# Nanobody mutations against a Nitrososphaera output domain-containing protein

Target, a Nitrososphaera output domain-containing protein: MVDAETLAEAILDSLKEIFGPPVFHSLMELIAEDYLGEMDARTAIIERPDLFERAFVGLLGEAGKKILADICEGLCAEFLLDENAADLKTGDLAECMAIIIPKS

Starting nanobody, numbered sequentially along the chain: EVQLQASGGGFVQPGGSLRLSCAASGYDLSNYGMGWFRQAPGKEREFVSAISAGSGGTTYYADSVKGRFTISRDNSKNTVYLQMNSLRAEDTATYYCAPWVEGLPPEVFIRLGYWGQGTQVTVSS

Modelled complex:
Amino acid sequence: MVDAETLAEAILDSLKEIFGPPVFHSLMELIAEDYLGEMDARTAIIERPDLFERAFVGLLGEAGKKILADICEGLCAEFLLDENAADLKTGDLAECMAIIIPKS
Amino acid sequence: EVQLQASGGGFVQPGGSLRLSCAASGYDLSNYGMGWFRQAPGKEREFVSAISAGSGGTTYYADSVKGRFTISRDNSKNTVYLQMNSLRAEDTATYYCAPWVEGLPPEVFIRLGYWGQGTQVTVSS
Repeated sequence: MVDAETLAEAILDSLKEIFGPPVFHSLMELIAEDYLGEMDARTAIIERPDLFERAFVGLLGEAGKKILADICEGLCAEFLLDENAADLKTGDLAECMAIIIPKS
Repeated sequence: EVQLQASGGGFVQPGGSLRLSCAASGYDLSNYGMGWFRQAPGKEREFVSAISAGSGGTTYYADSVKGRFTISRDNSKNTVYLQMNSLRAEDTATYYCAPWVEGLPPEVFIRLGYWGQGTQVTVSS
């Protein structure tokens, strides 16, 4: 069973691996301070992934969009256990998370 | 836990040379890149040079320093160097090293701020 908190941690871990810890921490802090108001990055991924993605892509442009798309592809492969999960064509973080998390 | 120590700055006359060093701990240069940034009094921070991960590493330079500065690294010492030749008064600044990620625009790293202590370079007659 995968929930939003589990996915958020996986997303954050992937970003940390891509950027390395110092750049990752600085990026998350900058995004939260400049784009997310009172919400930190982890909470935004959990509660408002659309807002987090908008902020992330706003800062990083096309490189940010590609990074999130690659992360989404990896999450689908890891958590859906279905070979056809890689055929899901989503570049939208909120949509990706909604596909992986069972609706209850 | 990442510590970056920039050193090698000093006072030099125009046309002179200096070599800066950035020793990293807690940050493995074989897996990650490193960049040099500078900030002059009363000016905004600016990108100077960067080198990507790996043993060969792709090098990058701001237009203002191309042909005069050379970045290099020694992964066995986890250290990055900046050889600065033909120095000019406008090169006077505090120089900082920071982690750097290939593929992102340099202006992103300017907004991220600086890591570690800087080293002062002063070019004056």

All structures and outcomes here are computed predictions, so real binding may differ.

## Phe109Tyr + Arg111Ser

In the binder's CDR3, Phe109 grazes target Val23 and Arg111 forms a salt bridge with target Asp34. Benchmarked against the parent sequence, this mutant ranks lower for predicted binding. It has no reliable placement, possibly because serine cannot replace the charge pair.

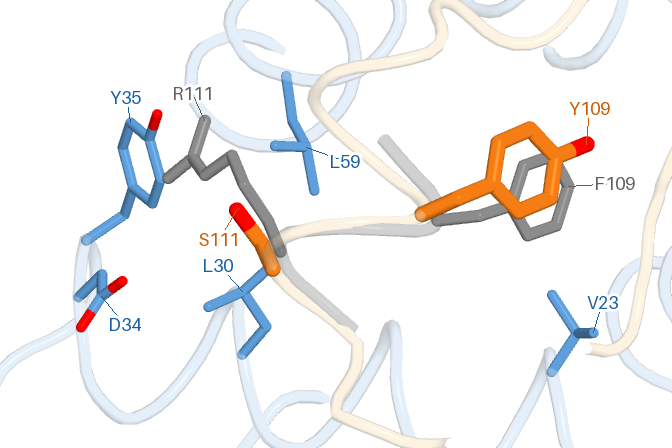
Phe109Tyr + Arg111Ser near target Val23 and Asp34, with old side chains gray, new ones orange and target residues blue. The close-ups each come from a single predicted structure, whose polar contacts are dashed; the text follows the consensus of the predictions, so the two can differ.

## Gly103Tyr + Leu112His

CDR3 Gly103 brushes target Ala63, while Leu112 rests on target Ser26 and Leu27. The pair is a predicted winner for binding and becomes the parent sequence. The pose shifts, and His112 lies against target Ser26, Glu29 and Leu30, hydrogen bonding to Glu29, Glu33 and, through backbone, Ser26. Tyr103 still only skims Ala63, so histidine's polar bonds are a plausible but unseparated cause.

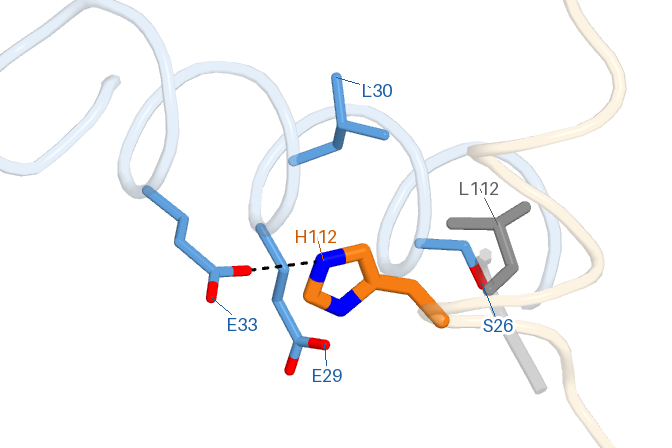
Leu112His near target Ser26, Glu29, Leu30 and Glu33, with the old binder laid onto the new pose.

## Phe109Leu + Arg111His

Binder Phe109 now contacts target Val23, and Arg111 pairs with target Glu33 and Asp34. The predicted effect on binding is unfavorable. Neither new residue keeps a stable contact. Shorter and mostly uncharged, histidine is probably a poor partner for these acids.

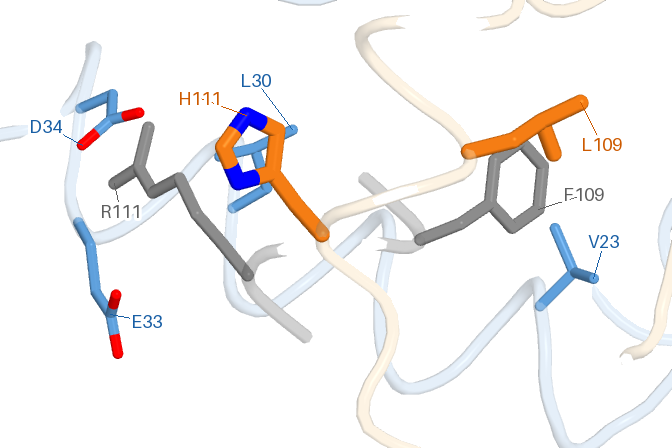
Phe109Leu + Arg111His near target Val23, Glu33 and Asp34.

## Tyr32Ser

CDR1 Tyr32 lies against target Phe19 and Gly20 and hydrogen bonds to the Glu17 backbone. Predicted binding is greatly diminished, and the pose becomes uncertain. Serine keeps a hydroxyl but presumably lacks the reach and packing surface of the ring.

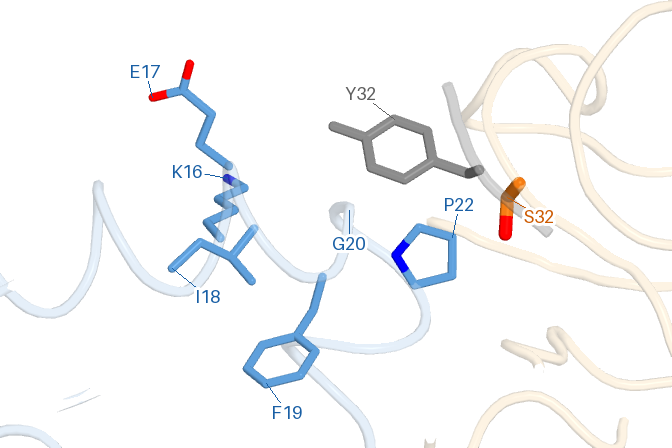
Tyr32Ser near target Glu17, Phe19 and Gly20.

## Glu107Leu + Val108Asn

In CDR3, Glu107 touches target Leu30, and Val108 sits against target Ser26, Leu27 and Leu30. Compared with the parent sequence, the mutant ranks far lower for predicted binding. No dependable pose emerges. Burying a polar amide against leucines may be costly, though Leu107 could also contribute.

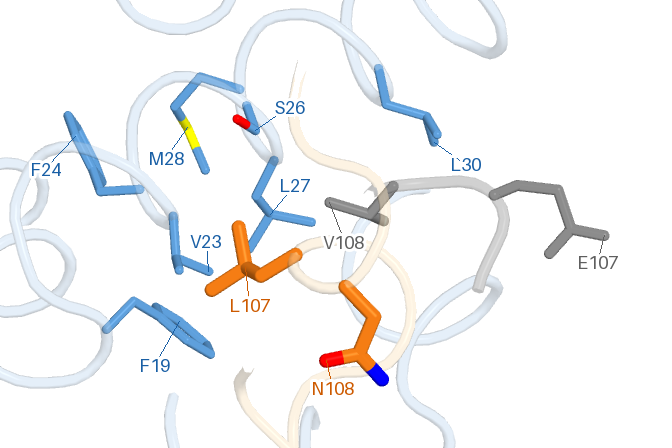
Glu107Leu + Val108Asn near target Ser26, Leu27 and Leu30, with the mutant laid onto the earlier pose.

## Leu104Phe + Tyr114Gly

CDR3 Leu104 nestles among target Phe19, Leu27 and Leu60, while Tyr114 meets target Pro22. This pair is a heavy loser for predicted binding, with no convincing placement. Phenylalanine may crowd the hydrophobic patch, and glycine may loosen the loop's base.

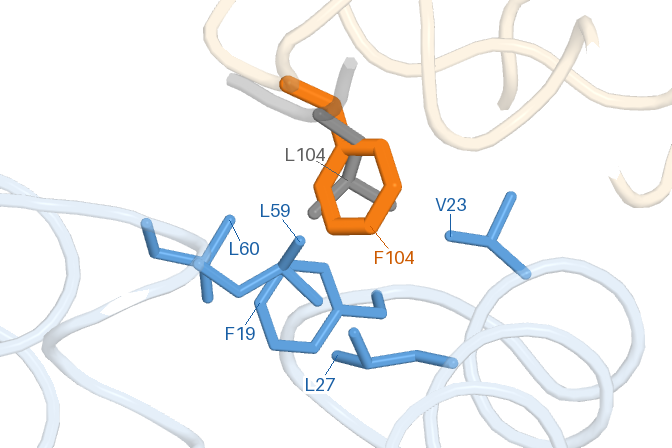
Leu104Phe near target Phe19, Leu27 and Leu60.

## His112Ala

Binder His112 contacts target Leu30 and hydrogen bonds with target Ser26, Glu29 and Glu33. The modelled effect on binding is unfavorable. Ala112 merely brushes Ser26, and although neighboring binder residues pick up contacts, the loss suggests that histidine's packing and bonds to the glutamates matter.

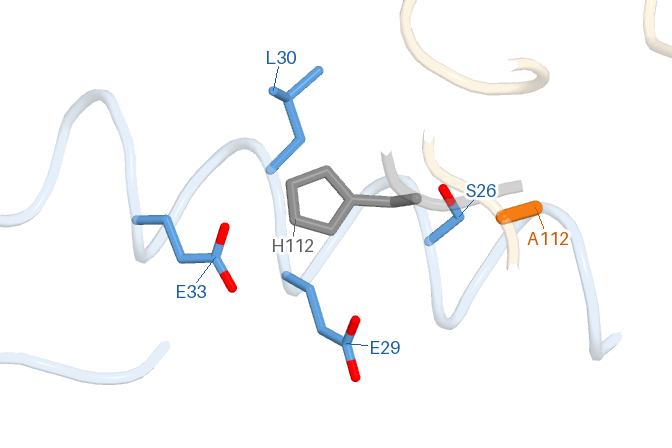
His112Ala near target Ser26, Glu29, Leu30 and Glu33.

## Tyr32Leu + Glu107Lys

Binder Tyr32 holds target Glu17, Phe19 and Gly20, and Glu107 touches target Leu30. Expected binding is sharply diminished, and the pose is unresolved. Leucine cannot make tyrosine's hydrogen bond, a likely cost that cannot be separated from the charge reversal.

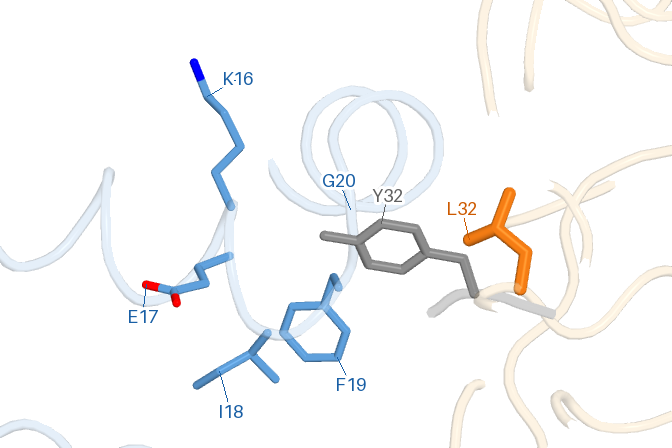
Tyr32Leu near target Glu17, Phe19 and Gly20.

## Glu107Asn

This mutation removes the charge from binder Glu107, which leans on target Leu30. The mutant ranks about level with the parent sequence for predicted binding and is not kept. Asn107 makes no lasting contact, and binder His112 loses its bond to target Glu29. The glutamate appears dispensable, pointing toward Val108Asn as the earlier problem.

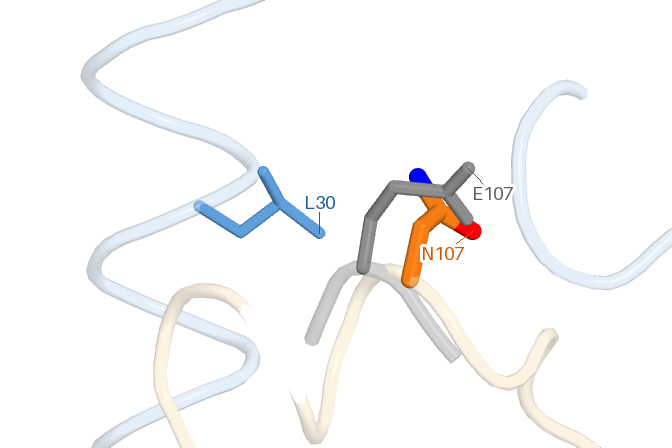
Glu107Asn near target Leu30.

## Tyr32Arg + Pro105Val

Binder Tyr32 covers target Phe19 and Gly20, while CDR3 Pro105 just reaches target Leu59. The combination is a major predicted loser for binding and cannot be placed with confidence. Losing the aromatic ring and losing proline's restraint on the loop could both contribute.

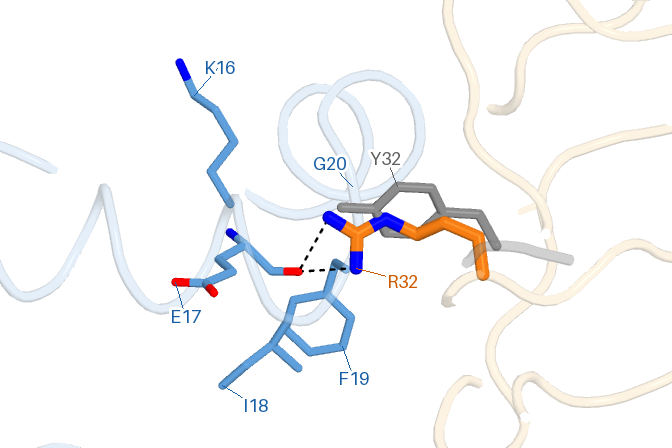
Tyr32Arg near target Glu17, Phe19 and Gly20.

## Val101Ile + Pro105Gly

CDR3 Val101 fits against target Phe19 and Val23, and Pro105 grazes target Leu59. The computed effect on binding is strongly unfavorable, leaving no trustworthy pose. Isoleucine may overfill a snug site, or glycine may make the loop too flexible.

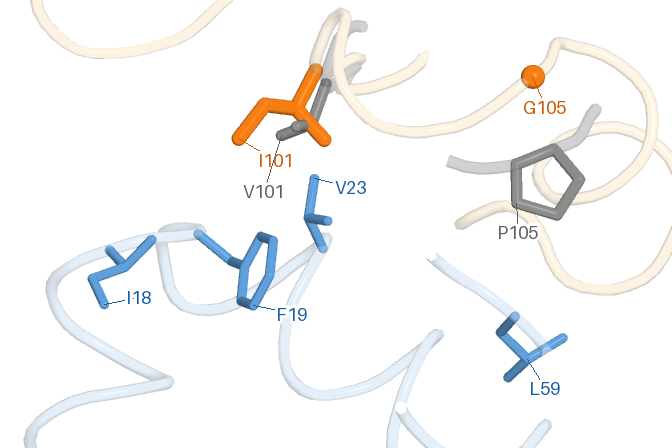
Val101Ile + Pro105Gly near target Phe19, Val23 and Leu59.

## Tyr32Asp + Tyr103Val

Binder Tyr32 bonds to the target's Glu17 backbone, while Tyr103 skims target Ala63. Predicted binding is diminished. Val103 sits more firmly on Ala63, but Asp32 loses hold of the target. A short carboxylate probably can neither cover target Phe19 nor donate tyrosine's hydrogen bond.

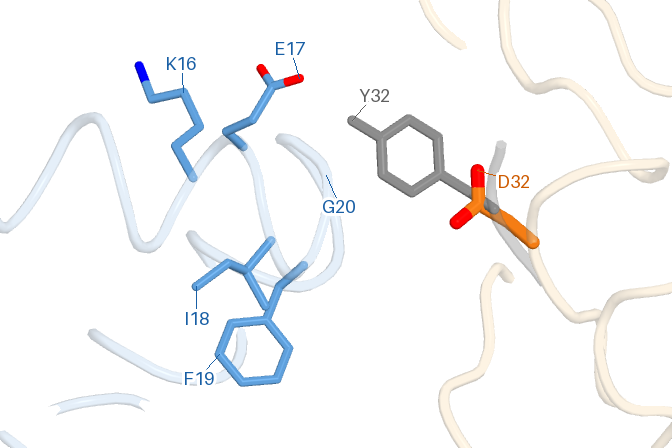
Tyr32Asp near target Glu17, Phe19 and Gly20.

## Asn31Ser + Leu104Val

CDR1 Asn31 has no persistent target contact, whereas Leu104 touches target Phe19, Leu27 and Leu60. Benchmarked against the parent sequence, the mutant ranks higher for predicted binding and replaces it. Ser31 stays free, and Val104 keeps Phe19 and Leu60. Binder Tyr103 gains target Ile67, and Arg111 gains target Leu30. The smaller valine may let the loop settle, although neither mutation is tested alone.

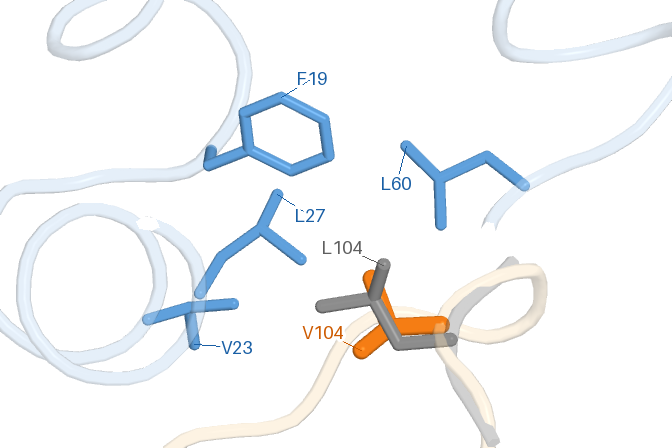
Leu104Val near target Phe19, Val23, Leu27 and Leu60.

## Val108Met

Binder Val108 rests on target Ser26, Leu27 and Leu30. Methionine here is a predicted loser for binding. It keeps those partners, but binder Tyr103 loses target Phe19 and Ile67, and Arg111 loses Leu30. The longer side chain may push its neighbors away.

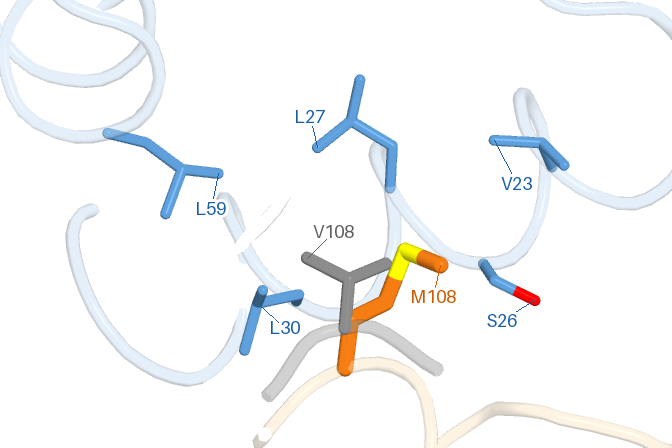
Val108Met near target Ser26, Leu27 and Leu30.

## Tyr32Arg + His112Ser

Binder Tyr32 contacts target Glu17, Phe19 and Gly20, while His112 spans target Ser26, Glu29, Leu30 and Glu33. The expected effect on binding is unfavorable. Arg32 hydrogen bonds to the target's Glu17 and Ile18 backbone, Ser112 bonds only to Ser26, and binder Val101 loses Phe19. Hydrogen bonds alone apparently do not replace the rings' packing.

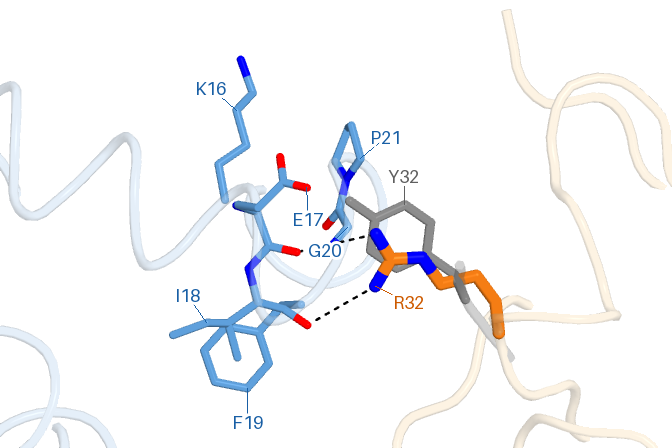
Tyr32Arg near target Glu17, Ile18, Phe19 and Gly20.

## Pro99Ile + His112Asn

CDR3 Pro99 touches target Pro22, and His112 lies along the target helix from Ser26 to Glu33. Modelled binding is severely diminished, with no settled pose. Asparagine may fall short of Glu33, and isoleucine may distort the start of the loop.

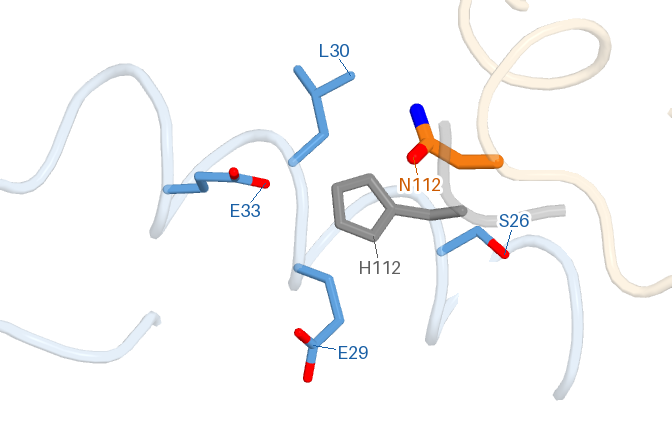
His112Asn near target Ser26, Glu29, Leu30 and Glu33, with the mutant laid onto the earlier pose.

## Tyr114Ile

Binder Tyr114 sits against target Pro22. The mutant ranks roughly equal to the parent sequence for predicted binding and is not carried forward. Ile114 keeps the contact, suggesting that a nonpolar side chain suffices without a ring.

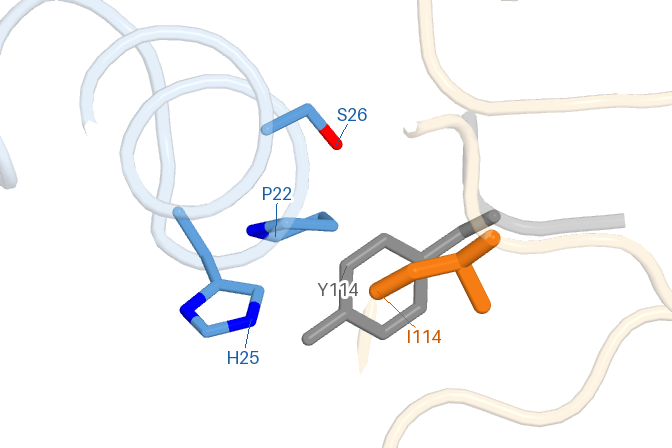
Tyr114Ile near target Pro22, His25 and Ser26.

## Phe109Ile

Binder Phe109 leans on target Val23. Isoleucine here is a predicted winner for binding and is kept. Ile109 only grazes Val23, while binder Val104 gains that contact and Tyr103 loses target Phe19 and Ile67. The contacts do not clearly explain the gain, especially as leucine at 109 fares worse when paired with Arg111His.

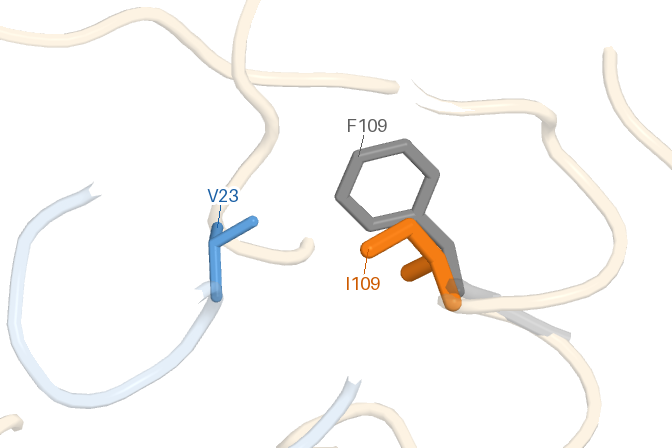
Phe109Ile near target Val23.

## Final design

The best design carries Asn31Ser + Gly103Tyr + Leu104Val + Phe109Ile + Leu112His. Its predicted binding ranks far above that of the starting nanobody, and its interface is modelled with confidence.

Final sequence: EVQLQASGGGFVQPGGSLRLSCAASGYDLSSYGMGWFRQAPGKEREFVSAISAGSGGTTYYADSVKGRFTISRDNSKNTVYLQMNSLRAEDTATYYCAPWVEYVPPEVIIRHGYWGQGTQVTVSS

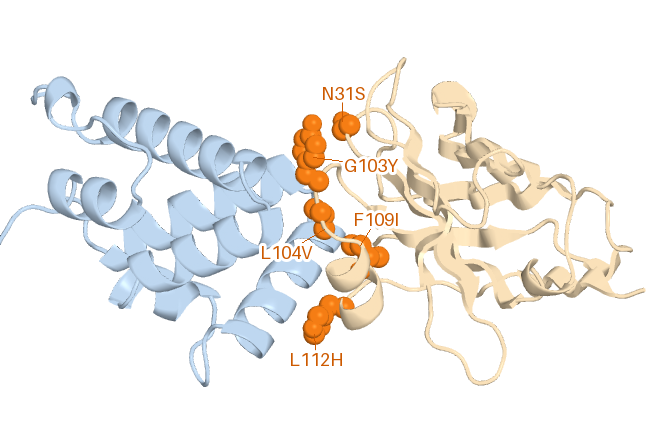
The final complex, with the target pale blue, the binder pale orange and side chains that differ from the start as orange spheres.

## What the target wants from a binder

The predictions favor compact hydrophobic side chains on the target's nonpolar patch: binder Val101 and Val104 against Phe19 and Val23, and Val108 against Ser26, Leu27 and Leu30. Isoleucine is preferred to phenylalanine at binder position 109.

Around this patch, they favor side chains that both pack and make polar bonds. Binder Tyr32 covers target Phe19 and Gly20 while bonding to the Glu17 backbone. His112 bonds to target Ser26 and Glu33, and Arg111 supplies a long, positive partner for target Glu33 and Asp34. Binder Val2, Tyr27 and Pro99 contact target Pro22, and Tyr103 meets target Ala63.

Binder positions 107 and 114 each tolerate a substitution, and Glu107 ends up close to the like-charged target Asp34. The predictions argue against replacing Tyr32 or His112 and against lengthening Val108. Evidence from paired mutations also cautions against losing Arg111, Pro99 or Pro105, adding bulk at 101 or 104, and making 108 polar.